# Side-chain changes in a minibinder against a Pseudomonadaceae nonstructural protein

The target is a nonstructural protein from Pseudomonadaceae, and the sequence used here may be a single domain of it.

Target sequence: MNIRYTVNSEPGAMQLPATYLLVAKAEDLAELVASDFWRKHSNPPRSCEVHLEGVDGVDLGKFEVQSETRPVFTAKAVTQG

The site is largely helical, with an adjoining strand and loops, and mixes nonpolar side chains with polar and charged ones. The binder is a helical miniprotein of 88 residues.

Starting binder: SAQAIGMAHLHVAIYLHLLKLNENDPELVQEFEERSPKIFKSFREYFGDDVSEELIQSLLDKYKNLSEEELYQIIKKYQPVYEEIVNQ

Computed backbone of the complex, before any changes:
């Protein structure tokens, strides 16, 4: 099932399992849509407004979504030889 | 209930079918896999005690090696359960 959306006035669409529309929180769908938009664009915004336009014109609302950057730390034990 | 269990079959089959359809786009598959725990949790909360984490995992294991066509047949079998719920 294709859900249509708008991210900062730019239209898009994403294929989703139909049962997601019944059971998923709309905020989680907005995050998924934002993530899909981020993959498809070379300069994605850190903060965006996602309008979930739904299927057959069923409006799921608007959401503010922010991208977060977190440091990744990797550790190795120090061996004393 | 039988309705909730049928929905569990449908949800798992649709999810796996979507992954199979998009297997040549590993970034899209990874995105669905990373976000699926939240959606499966919402699914279990929606249907309550009728749908356990163990049931979901058993269906995932049962269906994971099925072909695209086999998954489609499962979707067809259980789609009427979804239609009953949304048409109430």
């Amino acid at each position: 099932m294709n859900i249509r959306y708008t991210v900062n006035s730019e239209p898009g669409a994403m294929q989703l399992p139909a049962t997601y529309l019944l059971v998923a929180k709309a905020e989680d769908l907005a995050e998924l849509v934002a993530s899909d938009f981020w993959r498809k664009h070379s300069n994605p915004p850190r903060s965006c407004e996602v309008h979930l336009e739904g299927v057959d014109g069923v409006d799921l609302g608007k959401f503010e979504v922010q991208s977060e950057t977190r440091p990744v730390f990797t550790a190795k034990a120090v061996t004393q030889g | 209930s039988a309705q909730a269990i049928g929905m569990a079959h449908l949800h798992v089959a649709i999810y796996l079918h979507l992954l199979k359809l998009n297997e040549n786009d590993p970034e899209l598959v990874q995105e669905f896999e990373e976000r699926s725990p939240k959606i499966f949790k919402s699914f279990r909360e929606y249907f309550g005690d009728d749908v356990s984490e163990e049931l979901i995992q058993s269906l995932l294991d049962k269906y994971k090696n099925l072909s695209e066509e086999e998954l489609y047949q499962i979707i067809k079998k259980y789609q009427p359960v979804y239609e009953e719920i949304v048409n109430q």

All structures and binding outcomes described here come from a predictive model, not from experiments. Each mutant makes one change to the incumbent, the best binder so far.

## Alanine in place of Phe32

This change in the binder's second helix is predicted to be harmful. Alanine removes an aromatic ring, but neither the starting design nor the mutant has a reliable placement on the target, so contacts cannot explain the result.

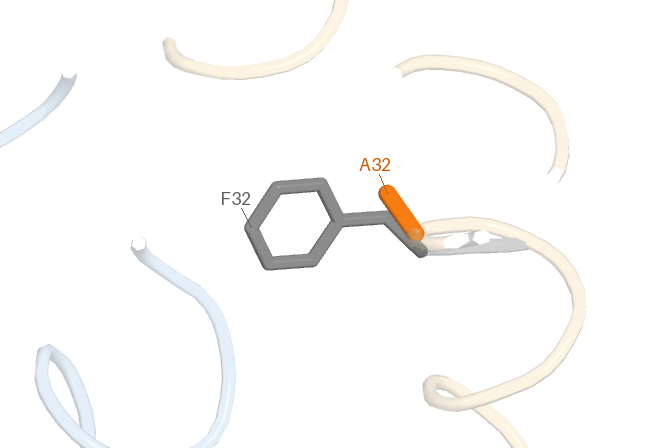
Alanine (orange) replaces Phe32 (gray), with the old binder overlaid on the new pose and no target residue (blue in other close-ups) near enough to draw. Throughout, dashed lines are the polar contacts of just the one model drawn; a bond that most other predictions lack is treated as absent in the text.

## Threonine in place of Phe32

Threonine at the same position also ranks worse. It is smaller, more polar and poorly suited to helices, but with the pose still uncertain, these are only possible causes.

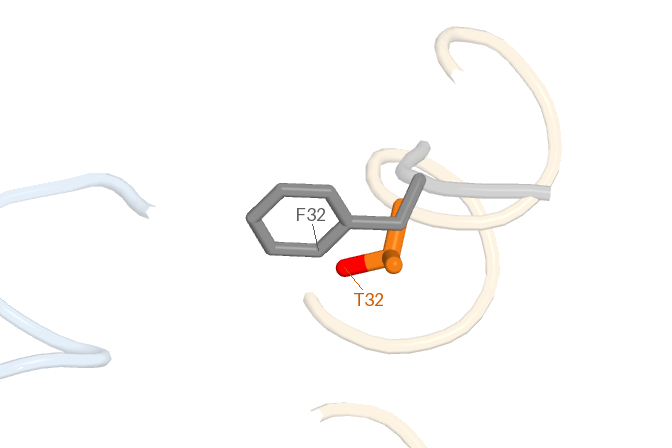
Threonine replaces Phe32 in an overlay, with no target residue close enough to show.

## Glutamine in place of Leu18

Glutamine here, in the first helix, is predicted to be harmless. It rests against the target's Pro17, but the mutant has no clear advantage, and the starting design remains the incumbent.

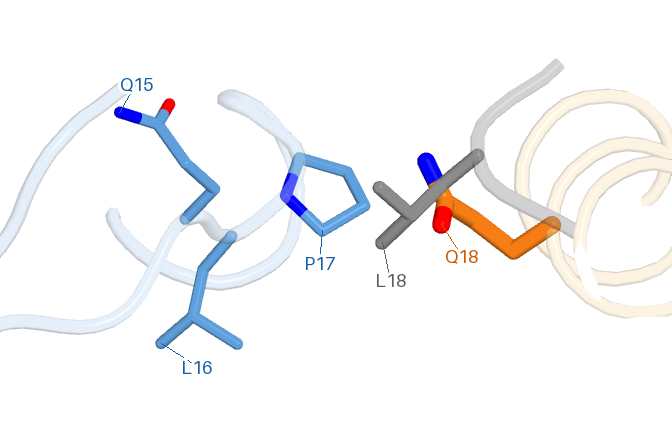
Glutamine replaces Leu18 beside target Gln15, Leu16 and Pro17.

## Isoleucine in place of Tyr82

Predicted binding is weaker with this change in the fourth helix. Isoleucine gives up both ring and hydroxyl, and no dependable pose shows whether either matters.

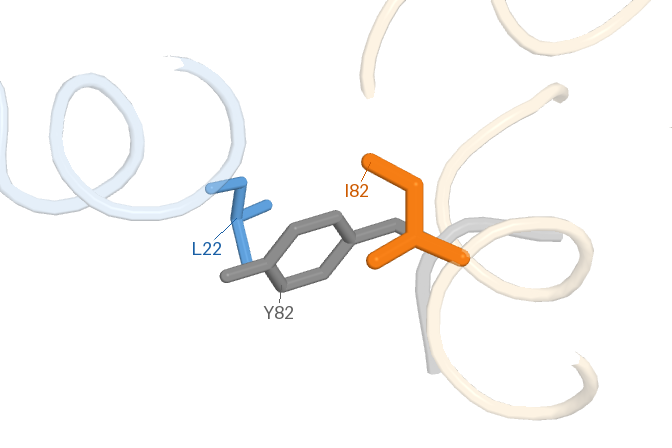
Isoleucine replaces Tyr82 in an overlay near target Leu22.

## Serine in place of Tyr82

The serine mutant ranks worse as well, again without a settled pose. Since neither a branched hydrocarbon nor a small alcohol substitutes for tyrosine, its size or ring may be important.

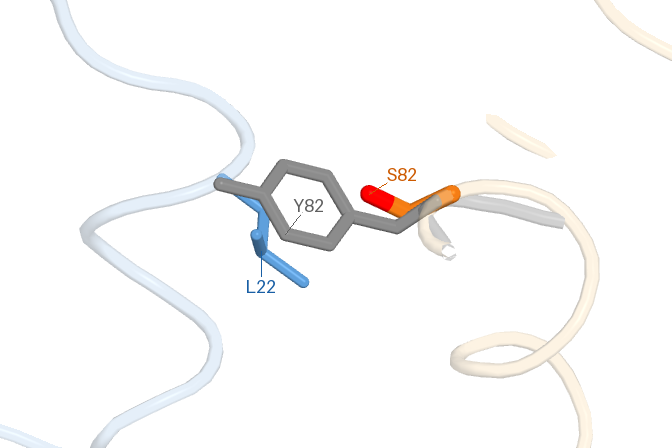
Serine replaces Tyr82 in an overlay near target Leu22.

## Methionine in place of Phe43

Methionine at this second-helix position is predicted to be harmful. A flexible nonpolar chain replaces a rigid ring, but the complex is too uncertain to trace the effect.

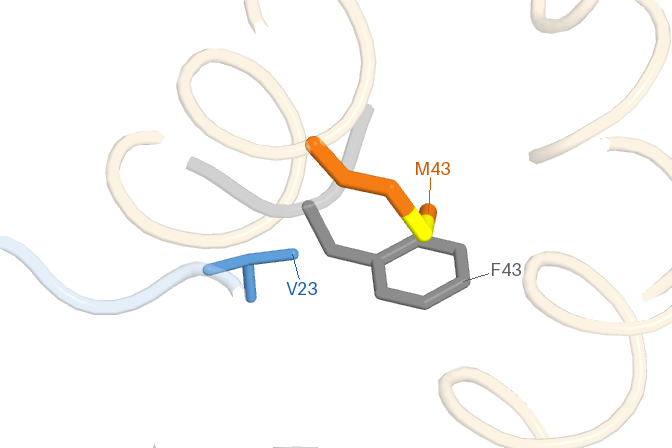
Methionine replaces Phe43 beside target Val23.

## Histidine in place of Arg35

This mutant ranks better and becomes the incumbent. Where the starting design has no reliable pose, the binder's second helix now sets His35 against the target's Glu31 and Leu32. A compact, mostly neutral ring may fit this partly nonpolar surface better than a long, charged arginine.

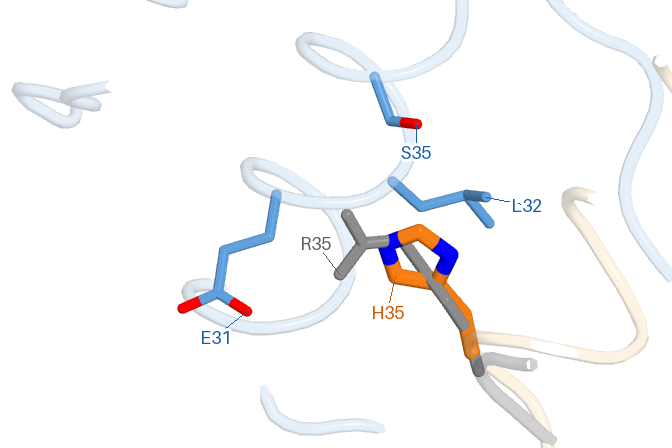
Histidine replaces Arg35 near target Glu31, Leu32 and Ser35.

## Glutamate in place of Ile14

Predicted binding is stronger, and this first-helix change is carried forward with His35. Isoleucine contacts only the target's Pro17. Glutamate keeps that contact, reaches target Thr19 and hydrogen-bonds to both its backbone and its side chain. A carboxylate is a good acceptor for backbone NH and hydroxyl groups, which may explain the gain.

Elsewhere, binder Tyr82 meets target Ala18, while binder Leu18 leaves target Gln15 and Leu16, and binder Glu31 leaves target Leu32.

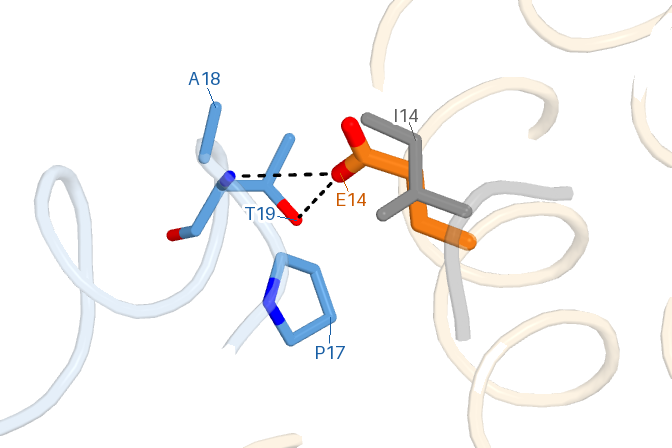
Glutamate replaces Ile14 beside target Pro17, Ala18 and Thr19.

## Histidine in place of Lys38

This second-helix change ranks worse. Lysine lies against the target's Asp28 and forms a salt bridge with its Glu31, whereas histidine only grazes Asp28. It probably lacks the reach and positive charge that suit this acidic patch.

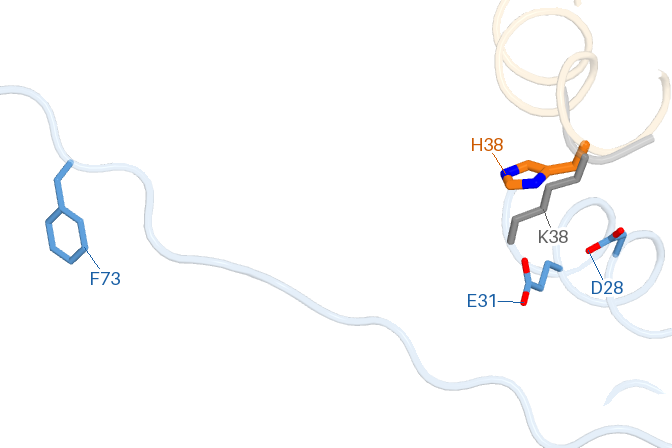
Histidine replaces Lys38 near target Asp28, Glu31 and Phe73.

## Valine in place of Phe43

Predicted binding is far weaker with valine. Both side chains contact the target's Val23, and the gains and losses elsewhere, including binder Ile39 parting from target Ala24, do not explain so large a drop. With methionine also unfavorable, the ring may be needed to support the binder's own packing.

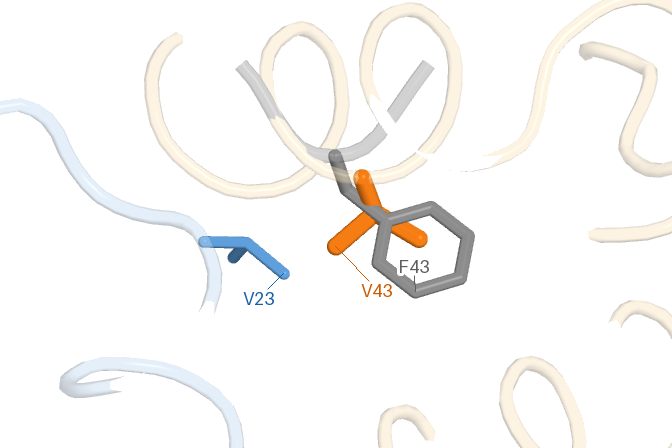
Valine replaces Phe43 beside target Val23.

## Serine in place of Leu21

This first-helix change is predicted to be harmless, and it is not kept. Neither residue holds a lasting contact with the target, which probably explains the tolerance. Binder Ile39 loses touch with target Ala24 at no evident cost.

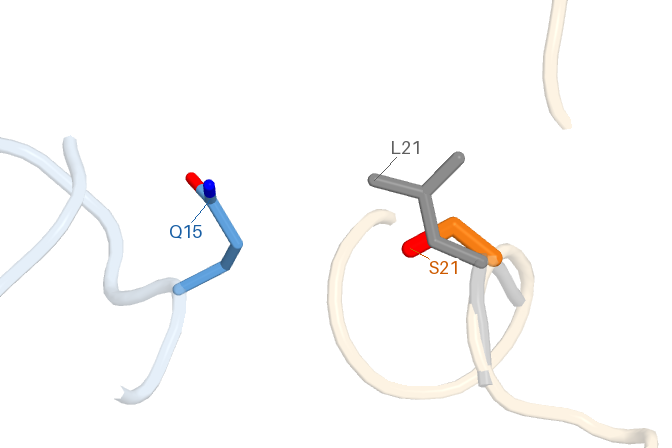
Serine replaces Leu21 near target Gln15.

## Threonine in place of Leu21

Threonine likewise ranks about level with the incumbent, so leucine stays. The pattern repeats: position 21 makes no persistent target contact, and binder Ile39 separates from target Ala24.

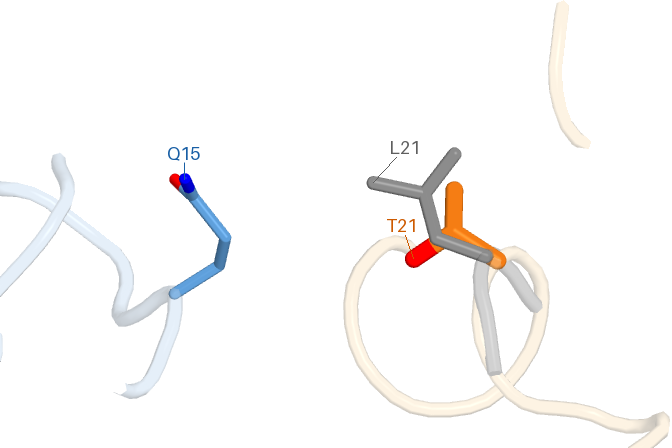
Threonine replaces Leu21 near target Gln15.

## Serine in place of Met7

Shortening this first-helix residue is predicted to be harmful. Methionine brushes the target's Thr19 and Leu22, while serine holds on to neither. Among other shifts, binder Phe32 loses target Met14. Even light nonpolar contact may count, although the effect could be indirect.

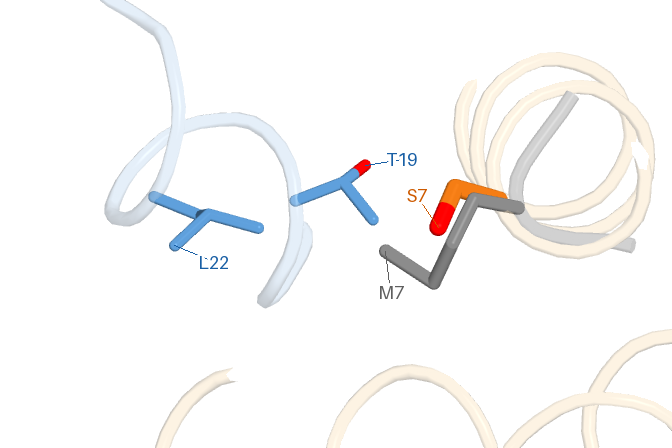
Serine replaces Met7 near target Thr19 and Leu22.

## Isoleucine in place of Glu31

This change in the binder's second helix is predicted to be helpful and joins His35 and Glu14 in the incumbent. Glutamate touches and hydrogen-bonds to the target's Ser35. Isoleucine gives up the bond but lies against both Ser35 and target Arg39. Arginine has a hydrocarbon stem beneath its charged tip, so a nonpolar neighbor can suit it.

Shifts elsewhere may contribute: binder Glu14 gains a hydrogen bond to the backbone of target Ala18, and binder Leu18 regains target Gln15, though some other packing is lost.

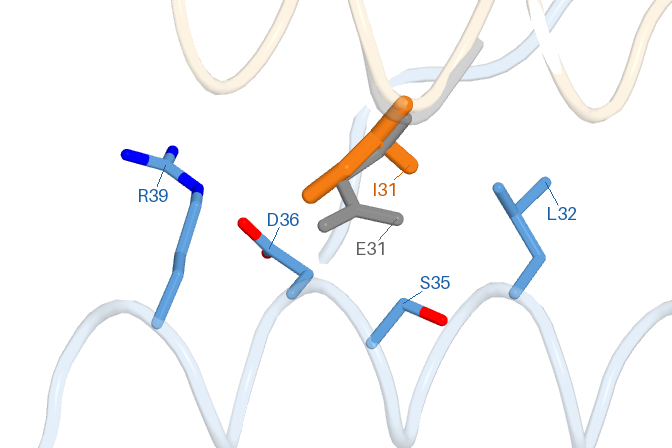
Isoleucine replaces binder Glu31 near target Leu32, Ser35, Asp36 and Arg39.

## Isoleucine in place of Leu21

Predicted binding is essentially unchanged, and the incumbent stands. Both isomers only skim the target's Gln15, consistent with a position on the fringe of the interface.

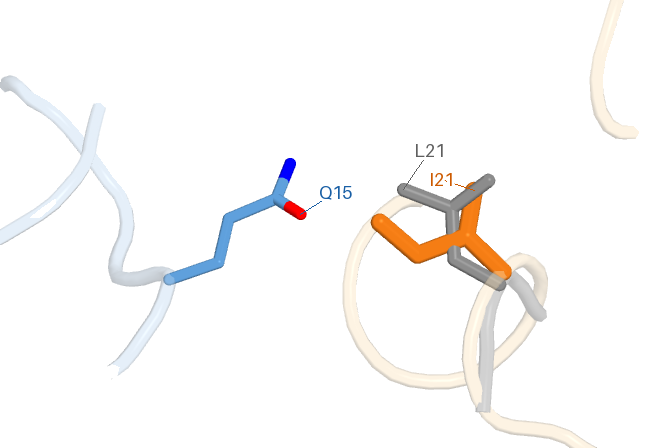
Isoleucine replaces Leu21 near target Gln15.

## Isoleucine in place of His11

This first-helix mutant ranks about the same and is set aside. Histidine hydrogen-bonds to the target's Thr19 and packs against it and Tyr20, whereas isoleucine keeps only the Thr19 packing. Binder Glu14 also loses its hydrogen bonds to the target's backbone. New packing, by Glu14 on Thr19 and by binder Leu28 on target Asp36, may compensate.

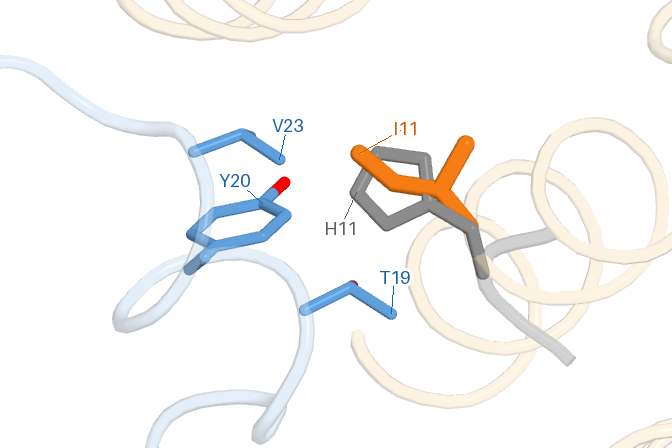
Isoleucine replaces His11 near target Thr19, Tyr20 and Val23.

## Glutamate in place of Phe32

The glutamate mutant ranks worse. Phenylalanine sits against the target's nonpolar Met14 and Leu16, while glutamate makes only glancing contacts there and nearby. Binder His35 also trades target Tyr20 and Asp28 for target Glu31 and Ser35. Together with the alanine and threonine results, this suggests that the position needs nonpolar bulk.

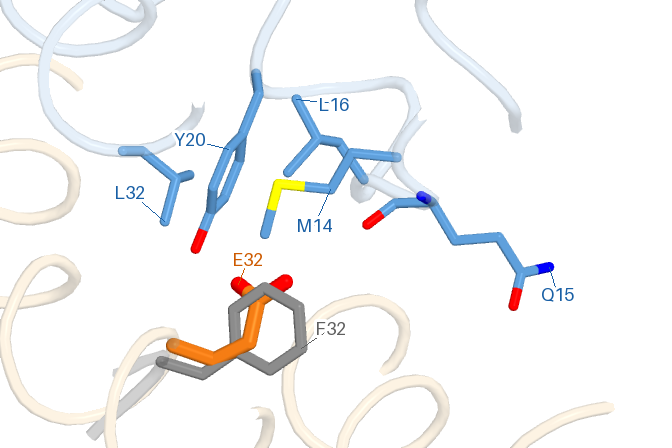
Glutamate replaces Phe32 among target Met14, Gln15, Leu16, Tyr20 and Leu32.

## Serine in place of Glu14

Serine here is predicted to be harmless, and the incumbent keeps glutamate. Serine still touches the target's Pro17 but loses the hydrogen bonds to its Ala18 and Thr19. Binder His35 meanwhile moves its hydrogen bond from target Tyr20 to Ser35. This tempers the earlier explanation: glutamate's advantage over isoleucine may owe more to polarity, or to removing a branched side chain, than to particular bonds.

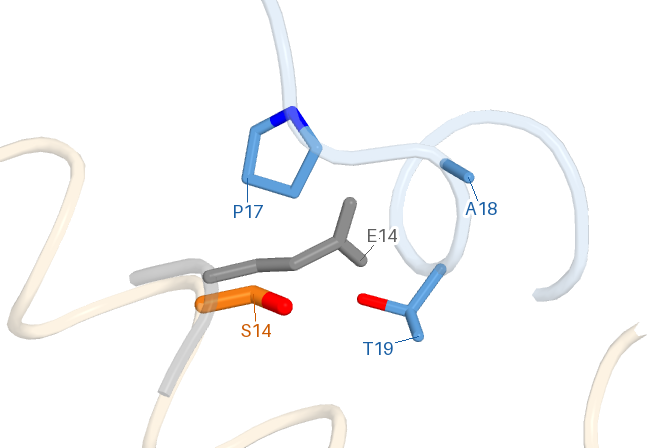
Serine replaces Glu14 beside target Pro17, Ala18 and Thr19.

## The design with Glu14, Ile31 and His35

The best design carries glutamate in place of Ile14, isoleucine in place of Glu31 and histidine in place of Arg35. It ranks far better than the start, and its interface is predicted with confidence.

Final binder: SAQAIGMAHLHVAEYLHLLKLNENDPELVQIFEEHSPKIFKSFREYFGDDVSEELIQSLLDKYKNLSEEELYQIIKKYQPVYEEIVNQ

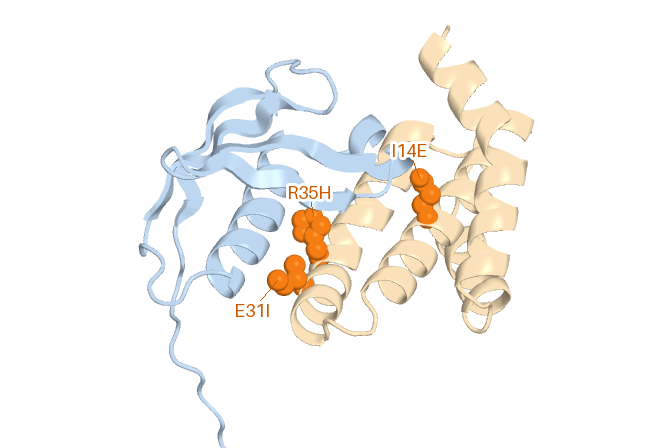
The final complex shows the target in pale blue, the binder in pale orange and the changed side chains as orange spheres.

## What this target wants from a binder

The binder's first two helices carry most of the modelled interface. On the first, the predictions favor a polar residue at position 14, glutamate or serine, facing the target's Pro17 to Thr19, and methionine over serine at 7. Positions 11, 18 and 21 tolerate the changes tried.

On the second helix, they favor nonpolar isoleucine at 31 against target Ser35 and Arg39, histidine at 35 against target Tyr20, Asp28 and Leu32, and a long, positive lysine at 38 for target Asp28 and Glu31. Aromatic rings are preferred at binder position 32 over target Met14 and Leu16, at 43 beside target Val23, and at 82, on the fourth helix, against target Ala18 and Leu22.

The predictions argue against giving up the charge at binder position 38 or any of those rings, above all by putting valine in place of Phe43.